Mutational analysis of a nanobody against a YokE-like PH domain

A surface that mixes aromatic rings with charged and polar groups sets a binder two chemical tasks: to cover the nonpolar patches, and to supply partners for the polar groups it cuts off from water. The site considered here, on a YokE-like PH domain-containing protein from Bacillaceae, was of this kind. The binder was a 113-residue nanobody. All structures and effects on binding described below came from computation, not experiment.

Target sequence: MELERHQYVKFRREMDPINLEQKHIEDVCYVSLYEDKIVTEEQEYKIHQVFDLSYRMLSEEYGFFYLHTSKGVMTLNVKDEPIEFIKKFREVEQK

Starting nanobody: QVQLQESGGGLVQAGGSLRLSCAASGNTFSSTPYGWYRQAPGKEREFVAAIETDGDTNYADSVKGRFTISRDNAKNTVYLQMNSLKPEDTAVYYCASRGKPYWGQGTQVTVSS

The predicted pose of the binder on its target:
């Protein structure tokens, strides 16, 4: 049962075949919190493998959401502060 | 709650070795993964190594083959054995766990050329 999720984006480049210019594409993704895991498009982490969550906003619409895990730091590009996600994560941890 | 206390840092010449210790207090040591992260001045905190509850280990590519993480459940202590040290390993090393506090206070490692 999903407790919370937060939107993140992945950037990729495509060549415009008409103008021969690069286009920047944003693919919308979600990171999801469950009682026993955190799931991204790329990886699934057991909840105990996630030491901490933090974020740094670079602007009103762009920032980084960091997952500090036993497998390393996963960095997600976010468009808003993941405040509710972090709050819910902290509630699961206390159990 | 868990308290984390790092020790074992210091000044060492390149090619040398150090062993860091993280003493953990609390009642869940054997059921908790632990990790080591490091932060050099002006840089973001980066992953170094972690040890799972089942003993599986993970290492950053930059330290693989040189560093070894281990745990001693009887002493509630996690170790980071650092061999073949390089100046690039200079940083404050932090112990990490799931729980509050998530991070220890850090121990300075300085590797001179």
């Amino acid at each position: 049962m999903e407790l919370e999720r937060h939107q993140y984006v992945k950037f990729r480049r495509e060549m415009d075949p008409i103008n021969l210019e690069q286009k920047h594409i944003e693919d919308v993704c979600y990171v999801s919190l469950y009682e026993d895991k955190i799931v991204t498009e790329e990886q699934e982490y057991k909840i105990h493998q996630v030491f901490d969550l933090s974020y740094r906003m670079l602007s009103e619409e762009y920032g980084f959401f960091y997952l500090h895990t036993s497998k390393g730091v996963m960095t997600l590009n976010v468009k808003d502060e993941p405040i509710e996600f972090i709050k819910k994560f902290r509630e699961v941890e206390q159990k | 709650q868990v308290q984390l206390q790092e020790s074992g840092g210091g000044l060492v010449q390149a090619g040398g070795s150090l062993r860091l210790s993280c003493a953990a207090s609390g009642n869940t040591f054997s059921s908790t993964p632990y990790g080591w992260y490091r932060q050099a001045p002006g840089k973001e905190r980066e992953f170094v190594a972690a040890i799972e509850t089942d003993g599986d280990t993970n290492y950053a590519d930059s330290v693989k083959g040189r560093f070894t993480i281990s745990r001693d459940n009887a002493k509630n202590t996690v170790y980071l054995q650092m061999n073949s040290l390089k100046p690039e390993d200079t940083a404050v090393y932090y112990c990490a766990s799931r729980g509050k506090p998530y991070w220890g206070q850090g121990t300075q490692v300085t590797v001179s050329s």

Residues are numbered sequentially along each chain, without an antibody numbering scheme, and belong to the nanobody unless identified as the target's. In the starting model, P33, Y37 and A96 gathered around target F51, on a strand. F47 and CDR2 met the target's S70 loop, CDR3 reached the helix bearing target R90 and E93, and E44 formed a salt bridge with target R56. Each variant was made from, and compared with, the best design so far, called the reference.

1. Y102L replaced a CDR3 tyrosine that lay against target D52, R90 and E93 and hydrogen-bonded to the last two. The variant was predicted to bind worse, and the starting design remained the reference. No reliable binding arrangement emerged. Leucine has neither a flat ring nor a hydroxyl, and was probably a poor partner for these charged residues.

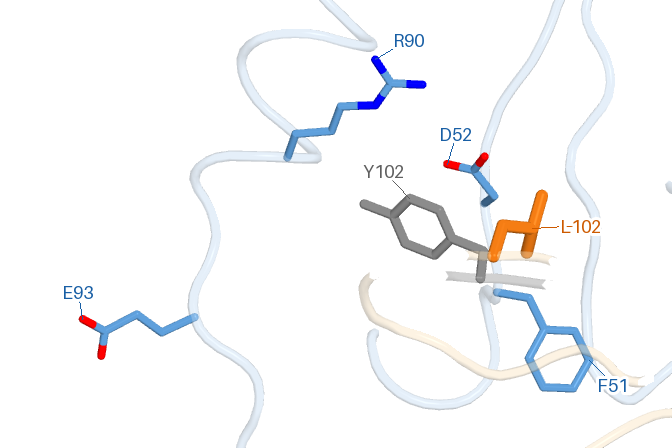
Y102L near target D52, R90 and E93, with the old side chain gray, the new one orange and target residues blue, as in all close-ups. In every panel, a dashed line is a polar contact in that particular model; only those that persist from model to model count as bonds in the text.

2. N58D and S97M were introduced together. In CDR2, N58 had hydrogen-bonded to the backbone of target S70, while S97 in CDR3 only grazed target F51. The predicted effect was strongly negative, and the pair was discarded. The complex could not be modelled with confidence. Aspartate lacks asparagine's hydrogen-bond donor, but the bulkier methionine could also have been responsible.

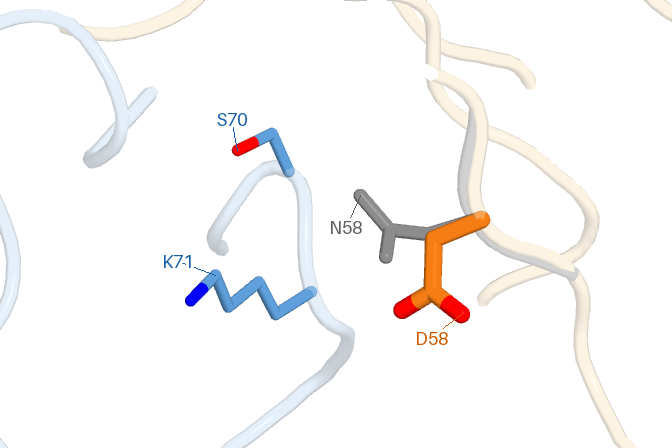
N58D beside target S70 and K71, with the variant laid onto the reference pose.

3. A96E put an acid in place of a CDR3 alanine whose methyl group rested against target F51. This variant was expected to be a much weaker binder and was not kept. Its position on the target was uncertain. A longer, charged side chain would plausibly have crowded the phenyl ring and lost its hydration without gaining a partner.

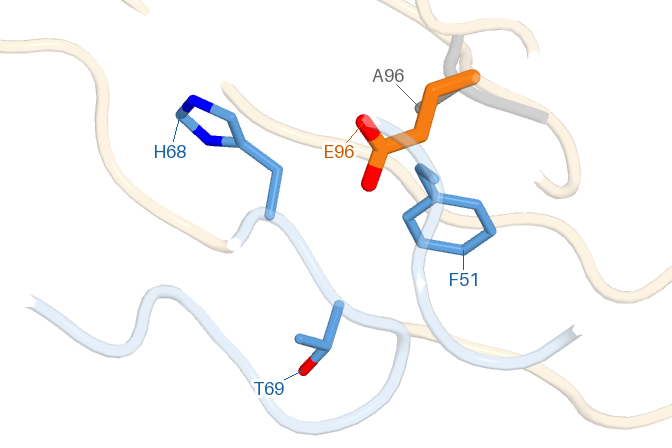
A96E near target F51, H68 and T69, superimposed on the reference pose.

4. R98Y and Y102A altered both large CDR3 contacts with target E93. R98 had also touched target I47 and H48 and hydrogen-bonded to the I47 backbone, while Y102 had also met target D52 and R90. The combination was predicted to be highly deleterious and was dropped. No dependable complex was obtained. Losing both a positive charge and a hydroxyl near the glutamate was a likely cause, though their shares could not be separated.

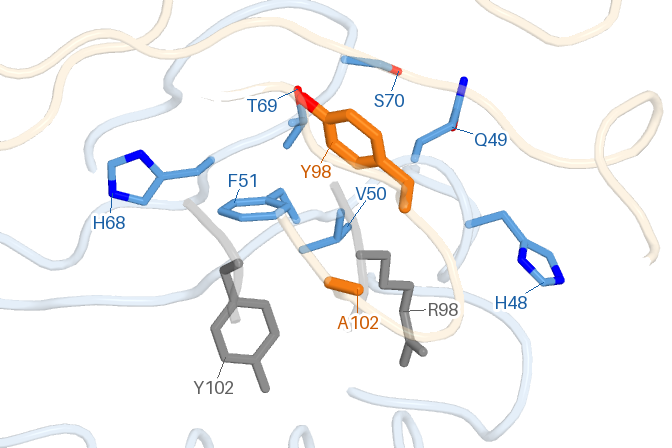
The R98Y and Y102A variant, shown with target H48, F51, H68 and neighboring residues.

5. Y34D exchanged a CDR1 tyrosine, in only marginal contact with target F51, for aspartate. It was predicted to impair binding severely and was rejected. The model gave no trustworthy placement, and so slight an original contact did not explain the result. This position often faces a nanobody's core, where a charge could have unsettled CDR1.

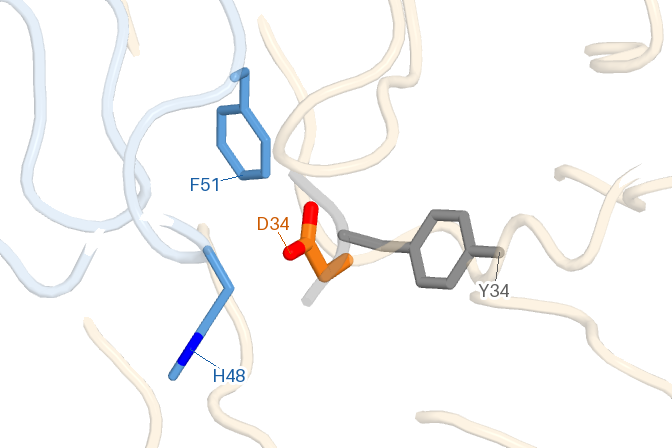
Y34D near target H48 and F51, overlaid on the reference pose.

6. E52L made a CDR2 position nonpolar where glutamate had hydrogen-bonded to target Q49 and S70. The variant was predicted to bind far worse, leaving the reference unchanged. No convincing binding mode was found. A leucine side chain cannot accept hydrogen bonds, so it presumably left the target's amide and hydroxyl without their partner.

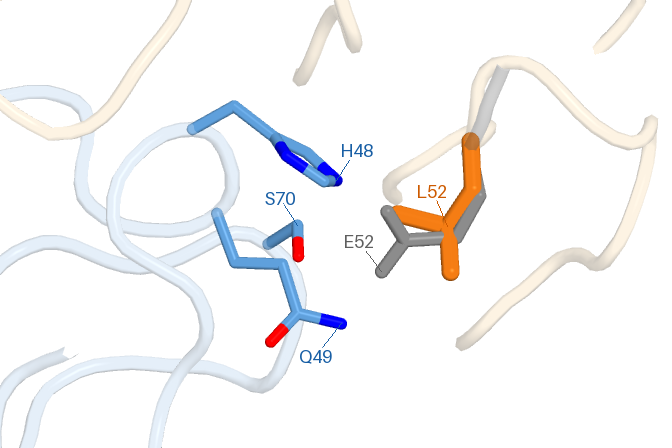
E52L beside target Q49 and S70, with the variant placed in the reference pose.

7. E52D shortened the same partner of target Q49 and S70, and G99V enlarged a CDR3 glycine whose backbone hydrogen-bonded to target E93. Together they had a large negative predicted effect, and neither was retained. The new contacts could not be established. Aspartate may have fallen short despite keeping the charge, or the branched valine may have strained the loop.

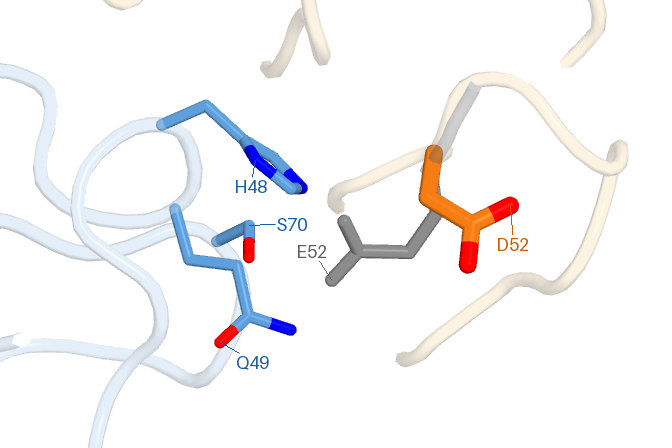
E52D near target Q49 and S70, superimposed on the reference pose.

8. G99S made a smaller change, on its own, to the glycine that bonded to target E93 through its backbone. A weaker binder was expected, and glycine stayed. The modelled placement was again unreliable. Glycine can adopt backbone angles that other residues disfavor, so even a small side chain may have distorted the turn.

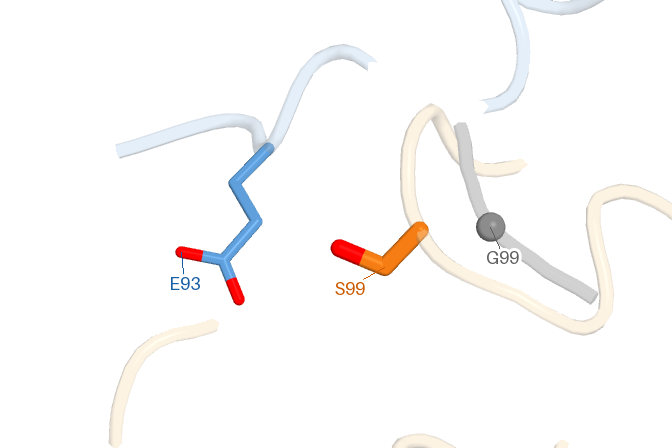
G99S shown with target E93.

9. P33F placed an aromatic ring in CDR1, where proline had nestled against target H48 and F51. The mutation was predicted to be strongly deleterious and was set aside. No well-defined complex resulted. Although aromatic neighbors can stack favorably, the space filled by the compact proline was probably too small for phenylalanine.

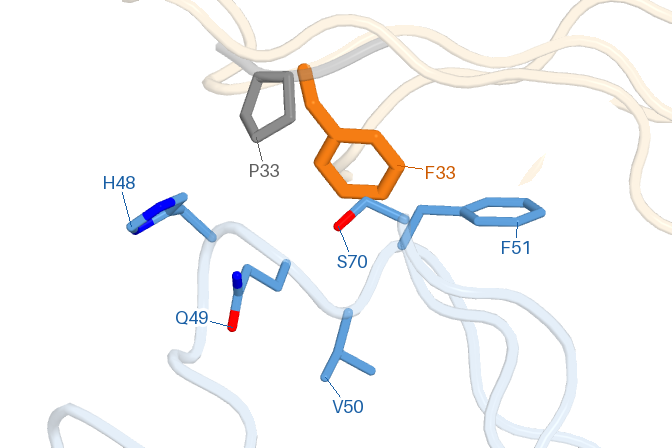
P33F beside target H48, Q49, F51 and S70.

10. Y34V substituted a small, branched hydrocarbon for the tyrosine that skimmed target F51. This variant was predicted to bind better and became the reference. V34 made equally little contact with target F51, so direct interactions did not account for the gain. Set beside Y34D, the result suggested an indirect role, with a compact nonpolar residue supporting CDR1 where a charged one could not.

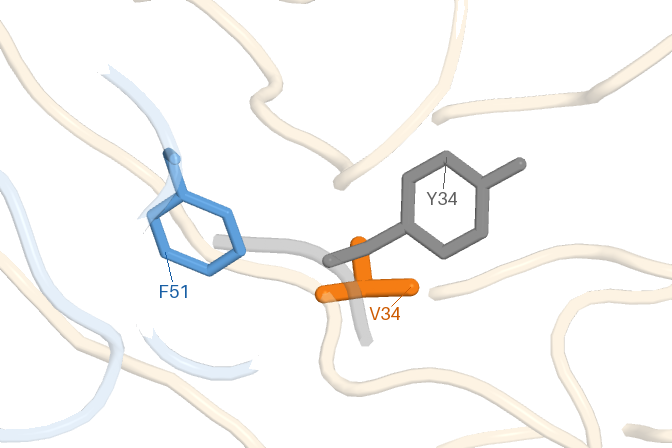
Y34V shown with target F51.

11. G35L and E52S were added to the V34 design. G35, in CDR1, had sat at the fringe of target F51, and E52 in this reference hydrogen-bonded to target S70. The pair was predicted to impair binding greatly and was not adopted. The nanobody could not be placed reliably. Leucine may have intruded on the space around the phenyl ring, and serine may have been too short to reach the target loop.

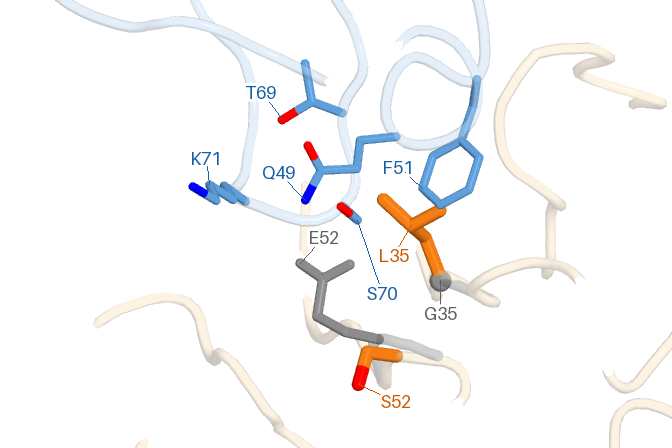
E52S and G35L near target Q49, F51 and S70, overlaid on the reference pose.

12. G35K and R98G added a long side chain at one position and removed one at another. G35 had scarcely met target F51. R98 had contacted target I47, H48 and F89, hydrogen-bonded to the I47 backbone and formed a salt bridge with target E93. A far weaker binder was expected, so the reference stood. With no credible complex to inspect, the lost arginine contacts and a crowded lysine were both possible explanations.

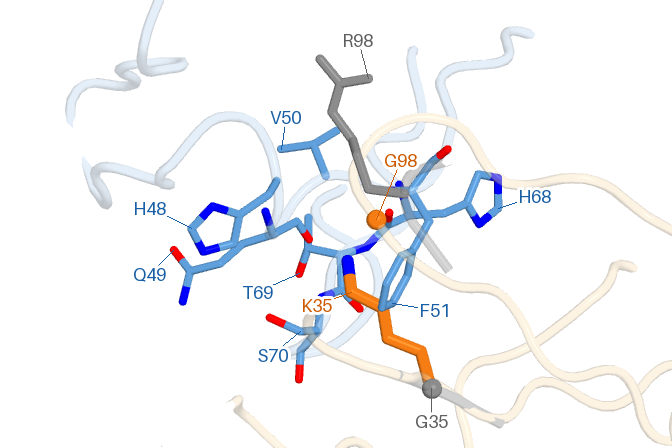
R98G and G35K with target H48, F51, H68 and nearby residues, laid onto the reference pose.

13. G35L was next paired with S97N, changing two residues that only brushed target F51. The predicted effect was strongly negative, and both mutations were abandoned. The binding geometry remained unresolved. Every variant that enlarged G35 had fared badly, consistent with a lack of room there, but each carried a second mutation that might have contributed.

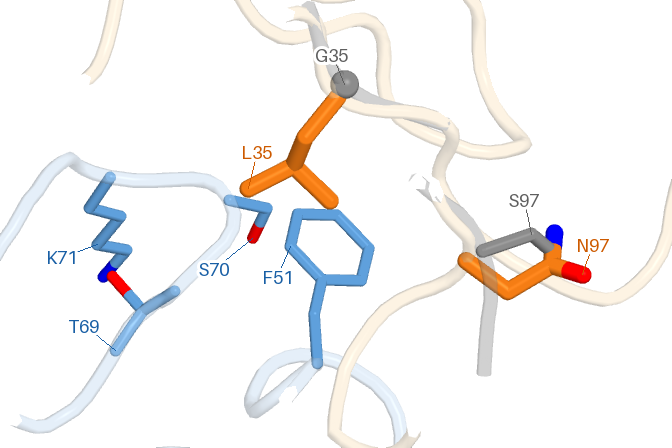
G35L and S97N near target F51, T69 and S70, superimposed on the reference pose.

14. P33D introduced a short acid where proline, in this reference, touched target H48, Q49 and F51. It was predicted to bind worse and was not carried forward. D33 kept contact with target F51 and hydrogen-bonded to target S70, but no longer met target H48 or Q49. Elsewhere K100 reached target Q94 and Y102 reached target F51, while E52 lost its hydrogen bond to target S70. The aspartate appeared to have displaced an existing partner of that serine, perhaps helped by repulsion between the two acids.

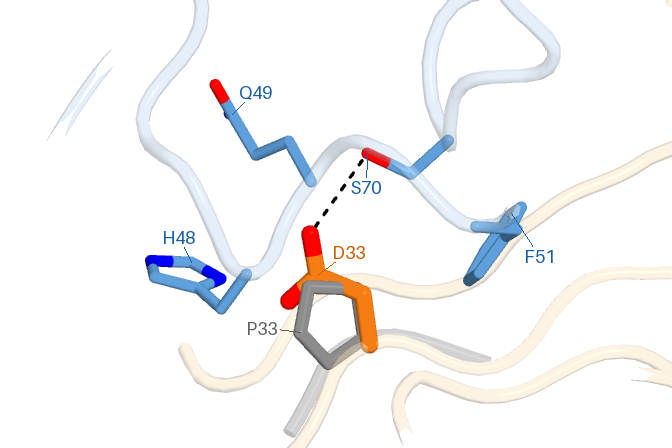
P33D among target H48, Q49, F51 and S70.

15. A50M lengthened a CDR2 alanine that lay against target S70. The change was predicted to be highly deleterious, and alanine was kept. No firm model of the complex emerged. If a methyl group already filled the gap, methionine would have pushed away the target loop that F47, E52 and N58 also contacted.

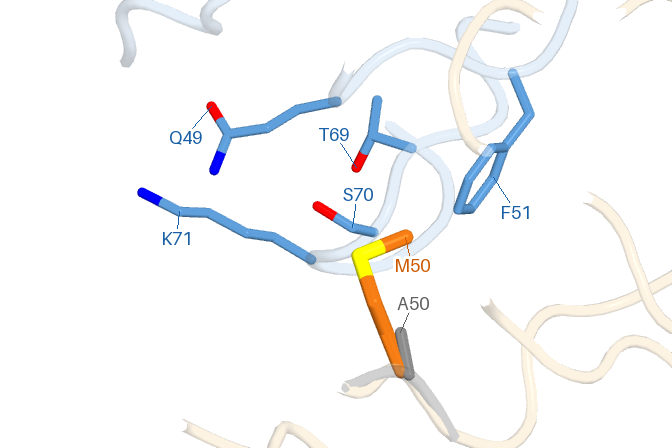
A50M near target T69, S70 and K71, with the variant placed in the reference pose.

16. A50V made a more modest enlargement of the same alanine facing target S70. This variant was predicted to bind much worse and was discarded. Its contacts could not be assigned with confidence. Two extra carbons, branching close to the backbone, seemed already more than this position could hold.

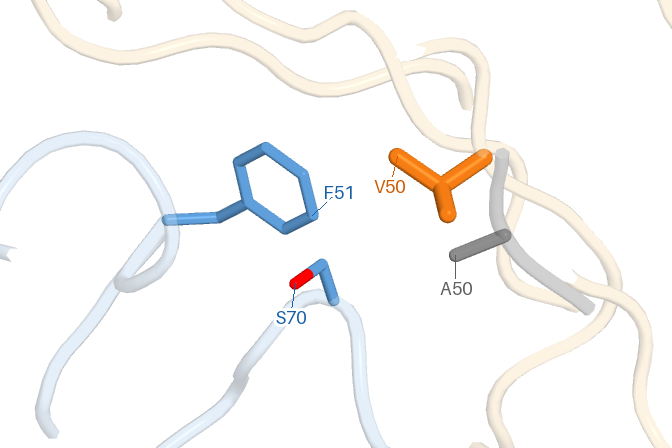
A50V beside target F51 and S70.

17. N58K replaced the asparagine that hydrogen-bonded to the backbone of target S70 and, in this reference, also leaned against target K71. Binding was predicted to be greatly impaired, and the reference was unchanged. The model did not settle on a reliable arrangement. Lysine would have brought a positive charge near target K71 and, like the earlier aspartate, removed a short amide that apparently suited the target backbone.

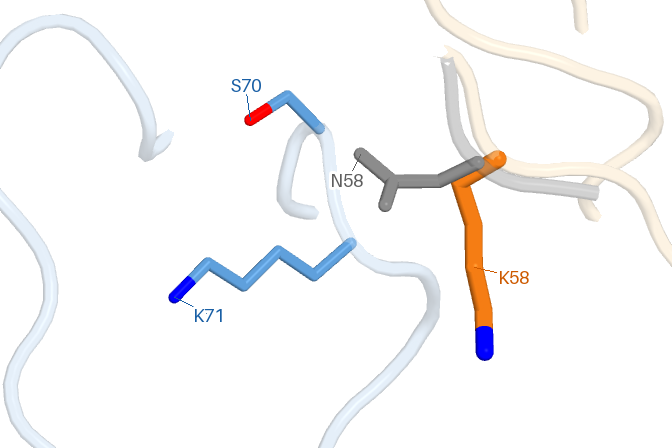
N58K beside target S70 and K71.

18. P33S and S97R were combined. P33 had rested against target H48, Q49 and F51, whereas S97 had only grazed target F51. The variant was expected to be a much stronger binder and became the new reference. S33 hydrogen-bonded to target H48 and kept contact with target F51, while R97 remained peripheral to that ring. E52 gained contact with target Q49, although N58 lost contact with target K71 and R98 lost its bond to the target I47 backbone. A small, neutral hydroxyl may have suited position 33 better than a bulky ring or an acid. Neither mutation was tested alone, however, and the arginine could have helped indirectly.

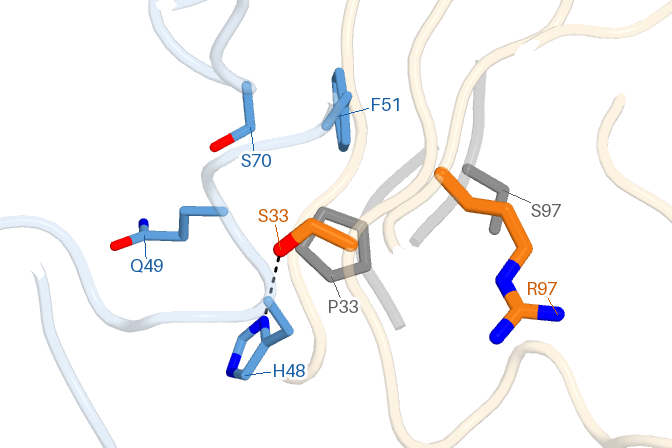
P33S and S97R with target H48, Q49, F51 and S70.

19. A50V and A96G were introduced into this new reference, enlarging the alanine against target S70 and removing the methyl group against target F51. The predicted effect was strongly negative, and neither was kept. No dependable complex was found. A50V alone had been highly unfavorable in the previous reference, so crowding at position 50 may have sufficed, leaving the effect of A96G unknown.

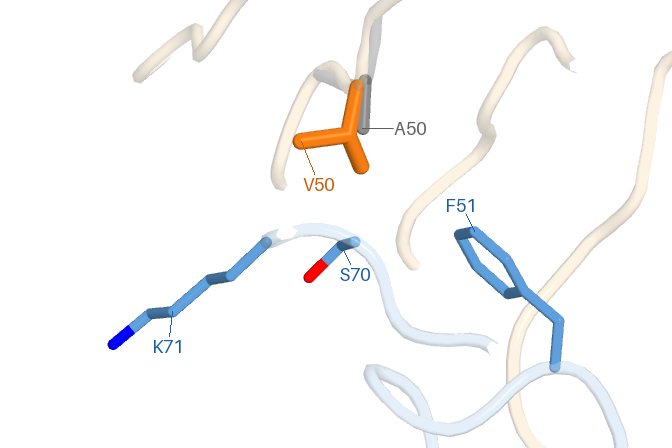
A50V near target F51, S70 and K71, overlaid on the reference pose.

The best design was variant 18, which carried P33S, Y34V and S97R. It was predicted to bind far better than the starting nanobody, and its interface was modelled with confidence.

Final nanobody: QVQLQESGGGLVQAGGSLRLSCAASGNTFSSTSVGWYRQAPGKEREFVAAIETDGDTNYADSVKGRFTISRDNAKNTVYLQMNSLKPEDTAVYYCARRGKPYWGQGTQVTVSS

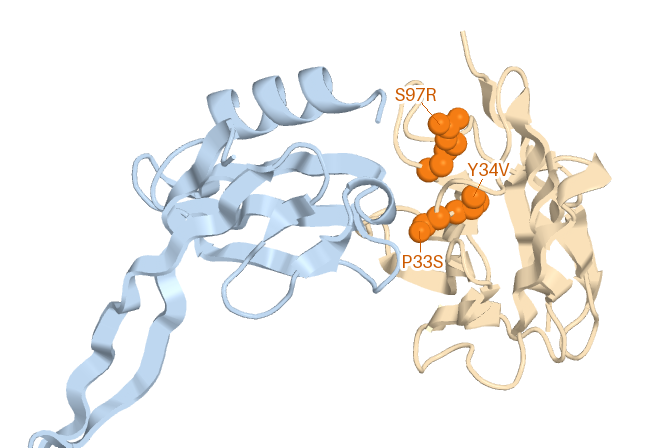
The final complex, with the target pale blue, the nanobody pale orange and the side chains that differ from the start shown as orange spheres.

The predictions favored a close fit around target F51 and the target's S70 loop, with alanine at 50 and 96 and, less certainly, glycine at 35. Framework residues supplied much of the surrounding interface, although none was varied. Y37 covered target F51, H68 and V73, F47 lay along target S70 to G72, W103 met target D52 and H68, and E44 paired with target R56.

At the polar positions, the favored design offered serine at 33 to target H48, glutamate at 52 to target Q49 and S70, and asparagine at 58 to the target S70 backbone. Arginine at 98 and tyrosine at 102 engaged the helix around target E93, with glycine preferred at 99 between them. Compact, nonpolar valine was favored at 34 despite little direct contact, while arginine at 97 was supported only in combination with S33. The predictions argued against bulk at 33 or 50, acids at 33, 34 or 96, lysine at 58, and nonpolar replacements for the hydrogen-bonding side chains at 52 and 102.